# Varying a nanobody against an excisionase family DNA binding protein

An aspartate on a helix is the most distinctive residue of this site, ringed by hydrogen bonds from the nanobody's CDR2 loop. The target is an excisionase family DNA binding protein from Actinomycetes. All structures and binding outcomes here are computed estimates, and none has been measured.

Target sequence: MSGGMHEKRLYRIEEAAQLLGMGRTKTFAELKEGRLRSVRIGRVRLIPAEYIDEFVELLKREADSDGG

Starting nanobody: QVQLQESGGGLVQPGGSLRLSCAASGLTIIFNYMGWFRQAPGKEREFVAMISPFGYITDYADSVKGRFTISRDNGKNTVYLQMDSLKPEDTAVYYCAAANAFARNYRSPASYDSWGQGTQVTVSS

Here is the predicted structure of the unmutated complex.
């Protein structure tokens, strides 16, 4: 836990769901829609931290457009 | 309970540089928007800079754009403000602040629910 700790840049789907406060079904739906973007590394699908930042901004923009 | 503590303020000549740090304790800041605000005597607290939870989205007040750089190190629970080409008008108490990721107006102090006690920056000849 001391020096050399690096920021995590790739998240498993379950981890991203936890950070976003979303259930499993909603998270997979957002992935299927391409709104929450991901990458594949081998057999594993991971969500880059940048895409989590971008997804939150997308949701906020949509909420503003819908009048909240 | 989250606590934010600024450091790195001081007296500097015009054209000089300072780096402010904001250390968080009691909570990780990883899923918070972080901001820097400043307040000069007799004025309202004004927006300086904002950074998204993972650092990929930033915003700056026009008066500091190109001179100040906000950054964060989530592994250290710390946010930084690199201030270059400092001017006398940058003199103020600088505050670090945190807002949850879904707060809407990051330029408004009202969007931030956690604040540090501030660090004084004085730019004078």
């Amino acid at each position: 836990m001391s020096g050399g700790m690096h920021e995590k840049r790739l998240y498993r789907i379950e981890e991203a769901a936890q950070l976003l406060g979303m259930g499993r079904t909603k998270t997979f739906a957002e992935l299927k829609e391409g709104r929450l973007r991901s990458v594949r590394i081998g057999r594993v699908r991971l969500i880059p931290a940048e895409y989590i930042d971008e997804f939150v901004e997308l949701l906020k923009r949509e909420a503003d457009s819908d009048g909240g | 309970q989250v606590q934010l503590q600024e450091s790195g303020g001081g007296l500097v000549q015009p054209g000089g540089s300072l780096r402010l740090s904001c250390a968080a304790s009691g909570l990780t800041i990883i899923f918070n928007y972080m901001g820097w605000f400043r307040q000069a005597p007799g004025k309202e607290r004004e927006f300086v800079a904002m950074i998204s939870p993972f650092g990929y989205i930033t915003d700056y007040a026009d008066s500091v754009k190109g001179r100040f750089t906000i950054s964060r190190d989530n592994g250290k629970n710390t946010v930084y403000l690199q201030m270059d080409s400092l001017k006398p008008e940058d003199t103020a108490v600088y505050y670090c602040a945190a807002a949850n990721a879904f707060a809407r107006n990051y330029r408004s102090p009202a969007s931030y629910d956690s604040w540090g006690q501030g660090t004084q920056v004085t730019v004078s000849s």

Numbering is sequential along each chain, with no antibody scheme. The aspartate is target Asp53, which hydrogen-bonds to binder Ser52 and the backbone of Phe54, Gly55 and Tyr56. CDR1 reaches target Leu19, Ile52 and Glu57, while CDR3 meets target Val56 and Lys60 and forms a salt bridge from its Arg104 to target Asp64.

Each variant changes the binder and is compared with the working design, the best so far, which is initially the starting nanobody.

## 1. Phe102 to Ile, Ala103 to Gly

In CDR3, Phe102 rests on target Val56, and the Ala103 backbone hydrogen-bonds to target Lys60. Computed binding goes down sharply, and no reliable pose emerges. Lost aromatic packing or a floppier loop could be responsible.

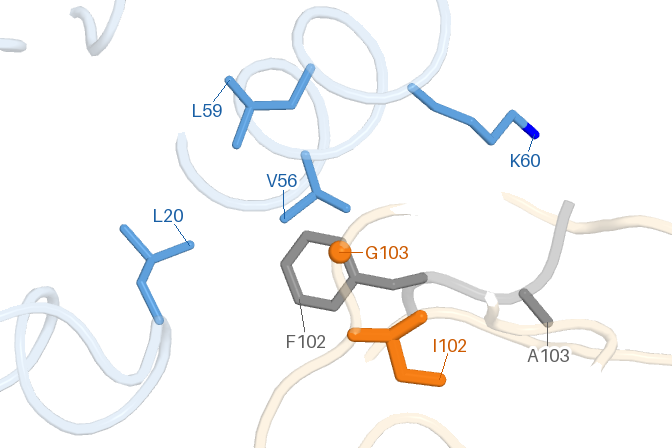
Phe102 to Ile and Ala103 to Gly, with old side chains gray, new ones orange, and target Leu20, Val56, Leu59 and Lys60 blue. In every panel, a dashed line is a polar contact in that particular model; only those that persist from model to model count as bonds in the text.

## 2. Pro53 to Ala

Binder Pro53, in CDR2, only grazes target Asp53. The change is expected to hurt, and the variant's placement is uncertain. Proline restricts the backbone, so it may shape the loop for its neighbours' hydrogen bonds.

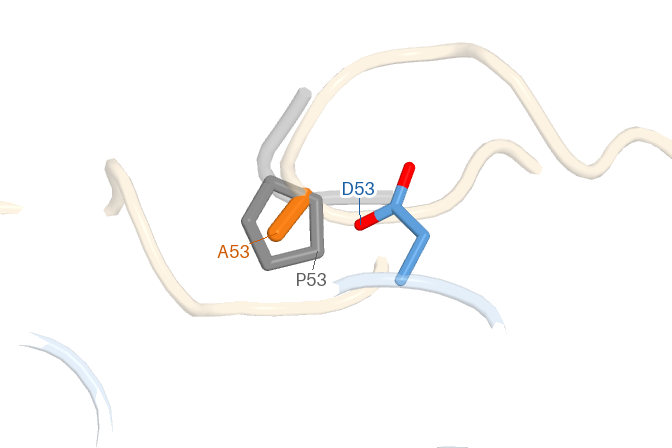
Binder Pro53 to Ala beside target Asp53.

## 3. Tyr56 to Ser, Ala103 to Val

Tyr56 in CDR2 lies against target Ala49 and Glu50, its backbone bonded to Asp53, while the Ala103 backbone bonds to target Lys60. Computed binding drops steeply, with no dependable pose. Branched valine may crowd CDR3, but the two effects cannot be separated.

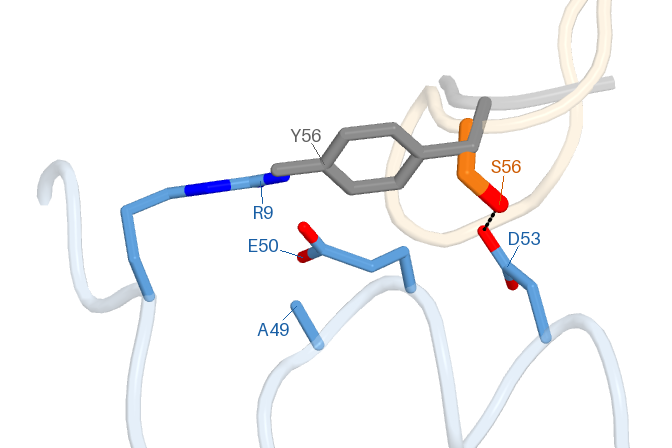
Tyr56 to Ser near target Arg9, Ala49, Glu50 and Asp53.

## 4. Ser52 to Asn

Ser52 in CDR2 hydrogen-bonds to target Asp53. Asparagine is expected to hurt badly, and its contacts cannot be assigned. Although an amide can donate a hydrogen bond, it is probably too long for the space the hydroxyl occupies.

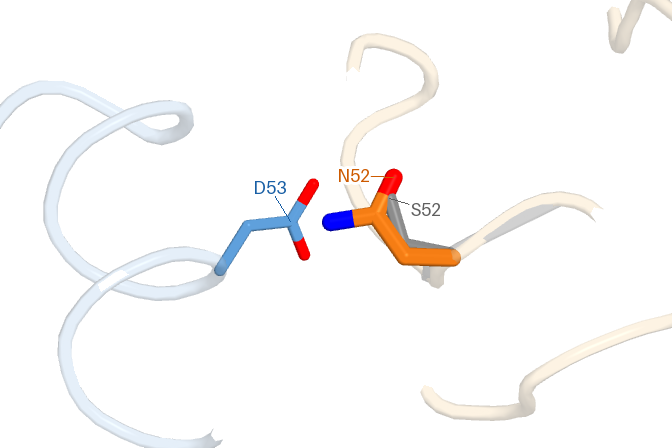
Ser52 to Asn, overlaid on the working design's pose, beside target Asp53.

## 5. Ala101 to Glu

Ala101 in CDR3 brushes target Val56 and Lys60. Computed binding goes down, and the complex is poorly defined. Glutamate could in principle pair with the lysine, but putting bulk and charge beside the nonpolar valine may cost more.

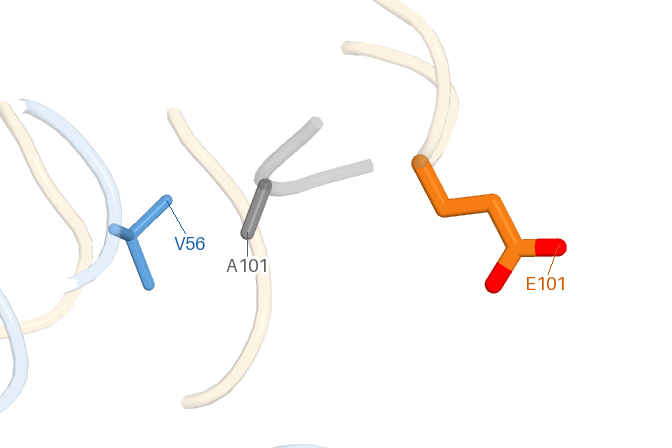
Ala101 to Glu, superimposed on the working design, near target Val56.

## 6. Pro53 to Asp, Phe102 to Ile

Binder Pro53 has marginal contact with target Asp53, and Phe102 covers target Val56. Together the changes are expected to hurt greatly. No trustworthy pose results, though repulsion between the aspartates and loss of the ring are both plausible causes.

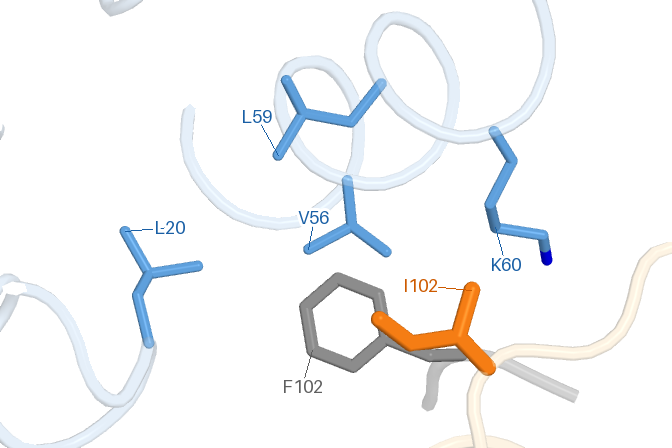
Phe102 to Ile, overlaid on the working design's pose, among target Leu20, Val56, Leu59 and Lys60.

## 7. Tyr33 to Glu

Tyr33 in CDR1 hydrogen-bonds to target Glu57. Computed binding falls a long way, leaving the pose unresolved. The change probably sets two negative charges against each other.

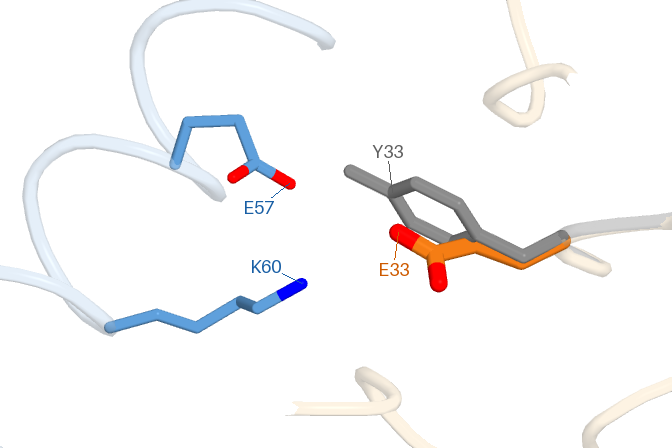
Tyr33 to Glu, superimposed on the working design, near target Glu57 and Lys60.

## 8. Tyr33 to Ile

The same tyrosine, with its hydrogen bond to target Glu57, now gives way to a smaller, nonpolar residue. Computed binding goes up strongly, and this variant becomes the working design.

Ile33 loses the hydrogen bond and only skims target Lys60, while binder Arg104 gains packing against that lysine. These contacts hardly explain so large a gain. One possibility is that removing the ring, without adding a charge, lets CDR3 settle better against the helix.

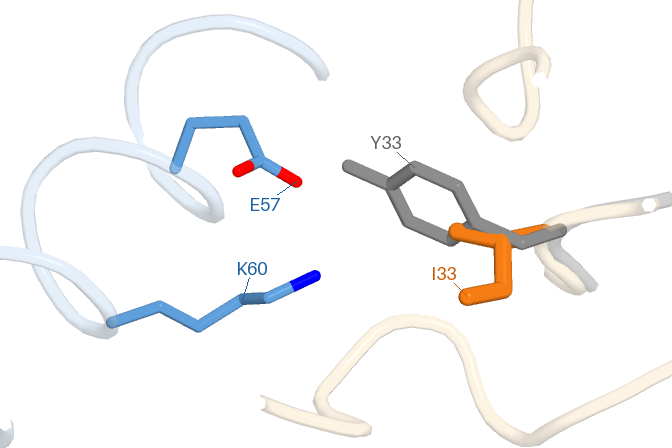
Tyr33 to Ile near target Glu57 and Lys60.

## 9. Ile30 to Arg, Phe54 to Tyr

Ile30 in CDR1 lightly touches target Leu19. Phe54 in CDR2 nestles among target Tyr11, Ala49, Ile52 and Asp53, with its backbone bonded to the aspartate. The pair is expected to hurt severely and gives no credible pose. This largely nonpolar pocket may have no room or partner for a hydroxyl, though the arginine could also contribute.

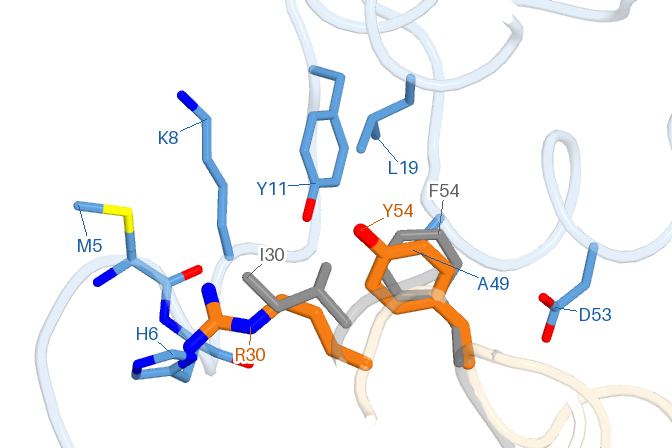
Phe54 to Tyr and Ile30 to Arg, overlaid on the working design's pose, with target residues including Tyr11, Leu19, Ala49 and Asp53.

## 10. Ser52 to Gly, Gly55 to Glu

Ser52 touches and hydrogen-bonds to target Asp53, which also bonds to the Gly55 backbone. Computed binding goes far down, and the new contacts are uncertain. The pair removes a hydroxyl and brings an acid close to the aspartate, and either could disrupt the network.

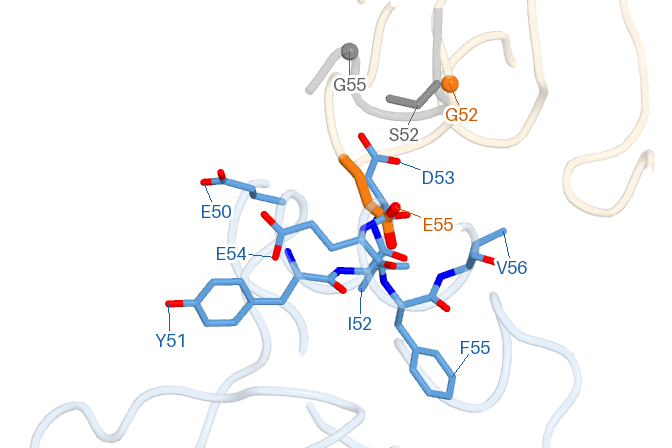
Gly55 to Glu and Ser52 to Gly, superimposed on the working design, along target Glu50 through Val56.

## 11. Phe102 to Ile

Phe102, which leans on target Val56, now changes alone. A large fall in computed binding follows, without a reliable pose. This change is therefore enough to do harm in the working design, and it may account for much of the loss in variants 1 and 6. Isoleucine likely lacks the ring's reach and broad face.

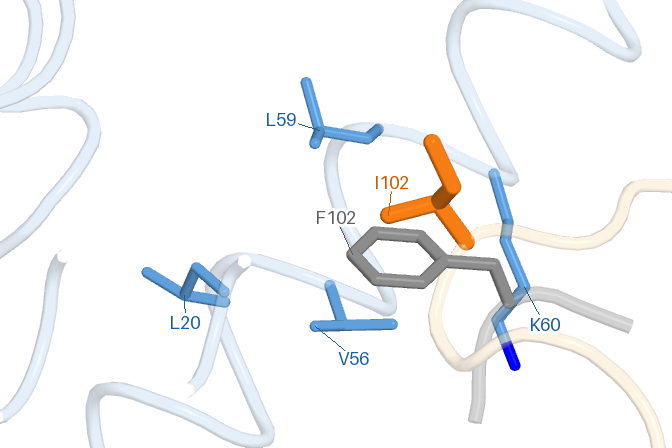
Phe102 to Ile among target Leu20, Val56, Leu59 and Lys60.

## 12. Ser52 to Tyr

Ser52 sits against target Asp53 and hydrogen-bonds to it. Tyrosine is expected to hurt greatly, and the variant cannot be placed with confidence. As with asparagine, a donor on a larger side chain seems unable to stand in for serine.

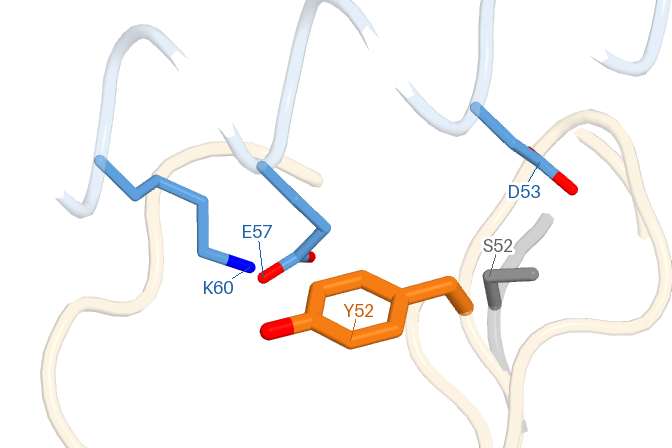
Ser52 to Tyr, overlaid on the working design's pose, near target Asp53, Glu57 and Lys60.

## 13. Ile33 to Ala, Phe54 to Ile

Ile33 just reaches target Lys60, while Phe54 occupies the pocket by target Tyr11, Ala49, Ile52 and Asp53. Computed binding goes down steeply, with no settled pose. Both side chains shrink, and an underfilled pocket is a reasonable guess, although alanine may share the blame.

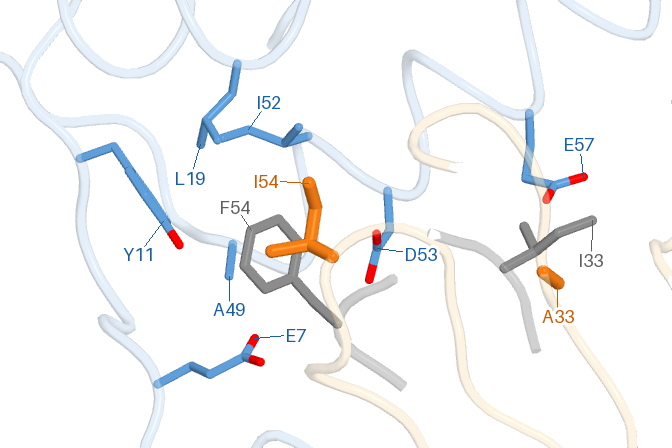
Phe54 to Ile and Ile33 to Ala, with target residues including Tyr11, Ile52, Asp53 and Glu57.

## 14. Pro53 to Leu, Tyr56 to Glu

Binder Pro53 scarcely meets target Asp53. Tyr56 contacts target Ala49, Glu50 and Asp53, bonding to the last through its backbone. The changes are expected to hurt heavily, and the geometry is unresolved. The loop may suffer from losing proline's stiffness, from carrying an acid toward an acidic surface, or both.

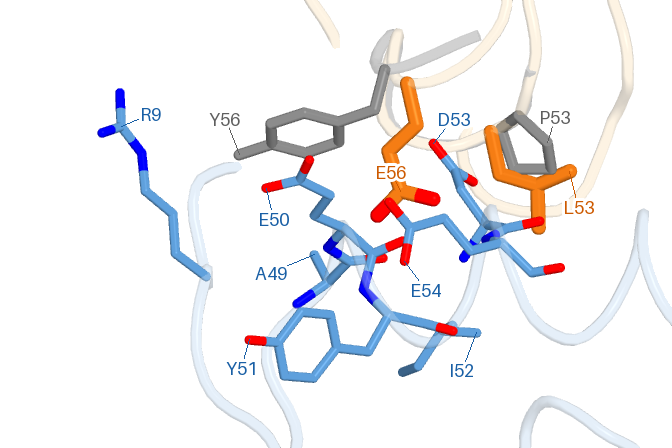
Tyr56 to Glu and Pro53 to Leu, superimposed on the working design, near target Arg9 and Ala49 through Glu54.

## 15. Phe54 to Leu

Phe54, enclosed by target Tyr11, Ala49, Ile52 and Asp53, is the only residue changed. Computed binding drops sharply.

Leucine keeps those partners and the backbone hydrogen bond. Elsewhere, binder Ile30 gains packing against target Leu19, but Phe31 loses target Leu20 and Ile52, and Arg104 loses target Lys60. The ring's size and flat shape apparently help seat the neighbouring loops, which a smaller hydrophobic group does less well.

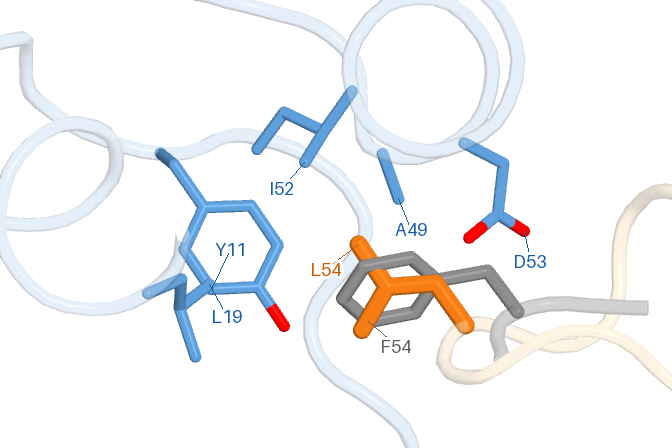
Phe54 to Leu among target Tyr11, Leu19, Ala49, Ile52 and Asp53.

## 16. Phe54 to Tyr, Gly55 to Gln

Both residues hydrogen-bond to target Asp53 through the backbone, and Phe54 also fills the adjacent pocket. The combination is expected to hurt badly and yields no dependable pose. The hydroxyl may fit poorly, or the turn may need glycine's backbone freedom, but neither change is tested alone.

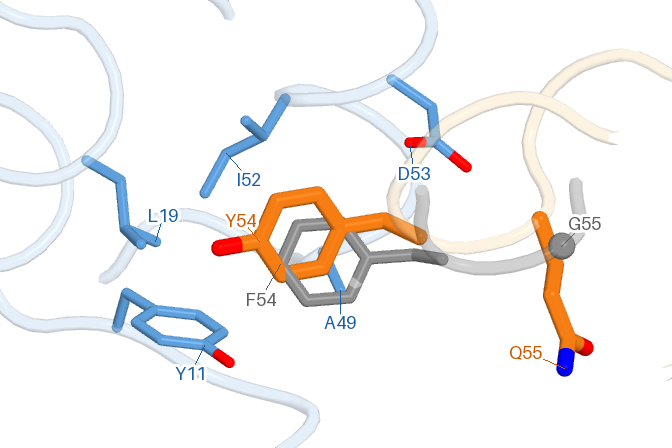
Phe54 to Tyr and Gly55 to Gln, overlaid on the working design's pose, near target Tyr11, Leu19, Ala49, Ile52 and Asp53.

## 17. Ile30 to Leu, Tyr56 to Ala

Ile30 grazes target Leu19, and Tyr56 lies across target Ala49, Glu50 and Asp53. The pair is expected to help, and both changes join Ile33 in the working design.

Leu30 lightly touches target Tyr11. Ala56 gives up target Ala49 but keeps the other contacts, including the backbone bond to Asp53. New hydrogen bonds link the Phe54 backbone to target Arg9 and framework Asn74 to target Glu7, while binder Phe31 loses target Val56 and binder Ile57 loses target Asp53. Trimming the tyrosine may let CDR2 shift toward Arg9, though neither change can be credited separately.

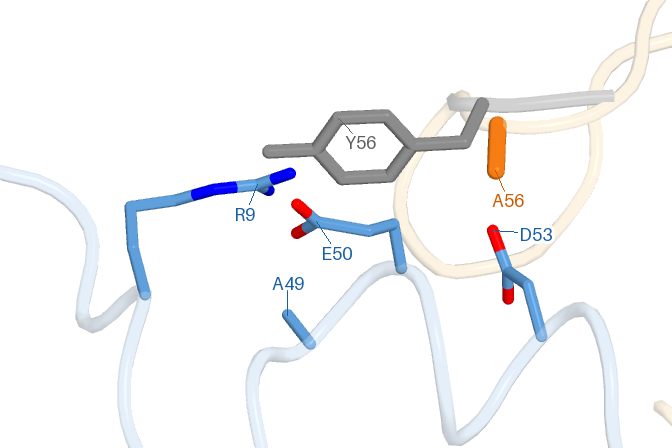
Tyr56 to Ala near target Arg9, Ala49, Glu50 and Asp53.

## 18. Ala56 to Asp

Ala56 sits against target Glu50 and Asp53, its backbone bonded to the latter. Computed binding goes down by a wide margin, and no clear pose forms. Repulsion from these acids is the likely cause, consistent with the glutamate in variant 14.

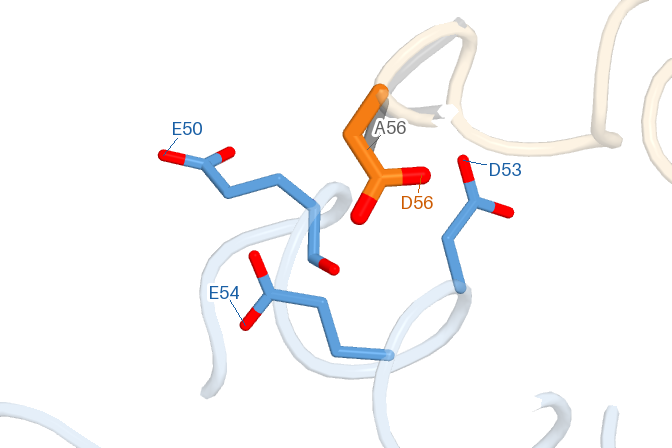
Ala56 to Asp, superimposed on the working design, near target Glu50, Asp53 and Glu54.

## 19. Phe31 to Ile

Phe31 in CDR1 presses against target Leu19 and Ile52. The change is expected to hurt. Ile31 retains only a glancing contact with Leu19, and binder Arg104 no longer packs against target Lys60. The shorter side chain probably cannot span this nonpolar patch.

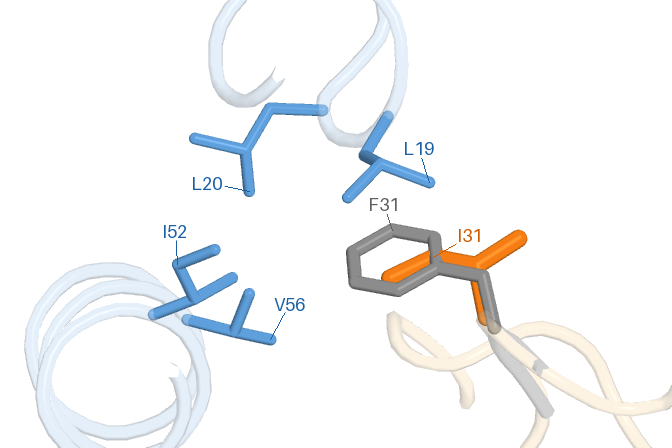
Phe31 to Ile near target Leu19, Leu20, Ile52 and Val56.

## The resulting design

Variant 17 is the best overall, carrying Ile30 to Leu, Tyr33 to Ile and Tyr56 to Ala. Its computed binding is far above that of the starting nanobody, and its interface is predicted with confidence.

Final sequence: QVQLQESGGGLVQPGGSLRLSCAASGLTILFNIMGWFRQAPGKEREFVAMISPFGAITDYADSVKGRFTISRDNGKNTVYLQMDSLKPEDTAVYYCAAANAFARNYRSPASYDSWGQGTQVTVSS

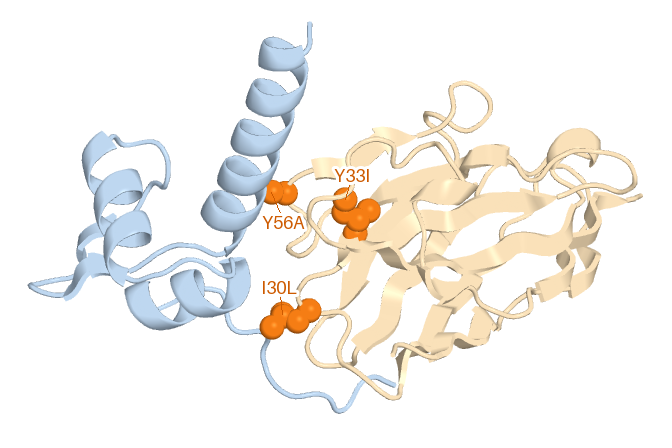
The whole final complex, with the target pale blue, the binder pale orange, and the changed side chains Leu30, Ile33 and Ala56 as orange spheres.

## What this target wants from a binder

The predictions favor a CDR2 loop that cradles target Asp53, using the small hydroxyl side chain of Ser52 and the backbone of binder positions 54 to 56. Proline is preferred to alanine at binder position 53, perhaps for loop shape. Keeping Gly55 is prudent, although it is only ever changed alongside another residue.

They also favor phenylalanine on the nonpolar surfaces: Phe54 in the pocket by target Tyr11, Leu19, Ala49 and Ile52, Phe31 on target Leu19 and Ile52, and Phe102 on target Leu20 and Val56. An aliphatic replacement lowers computed binding at each. In the final model, CDR3 also holds target Lys60 through backbone hydrogen bonds and Asp64 through Arg104, a residue no variant tests.

At binder position 33, isoleucine is predicted to serve far better than tyrosine despite the lost hydrogen bond. Alanine at 56 is favored in combination with leucine at 30. The predictions argue against enlarging Ser52, and against acidic side chains at binder positions 33, 56 and 101, which face a helix already rich in negative charge.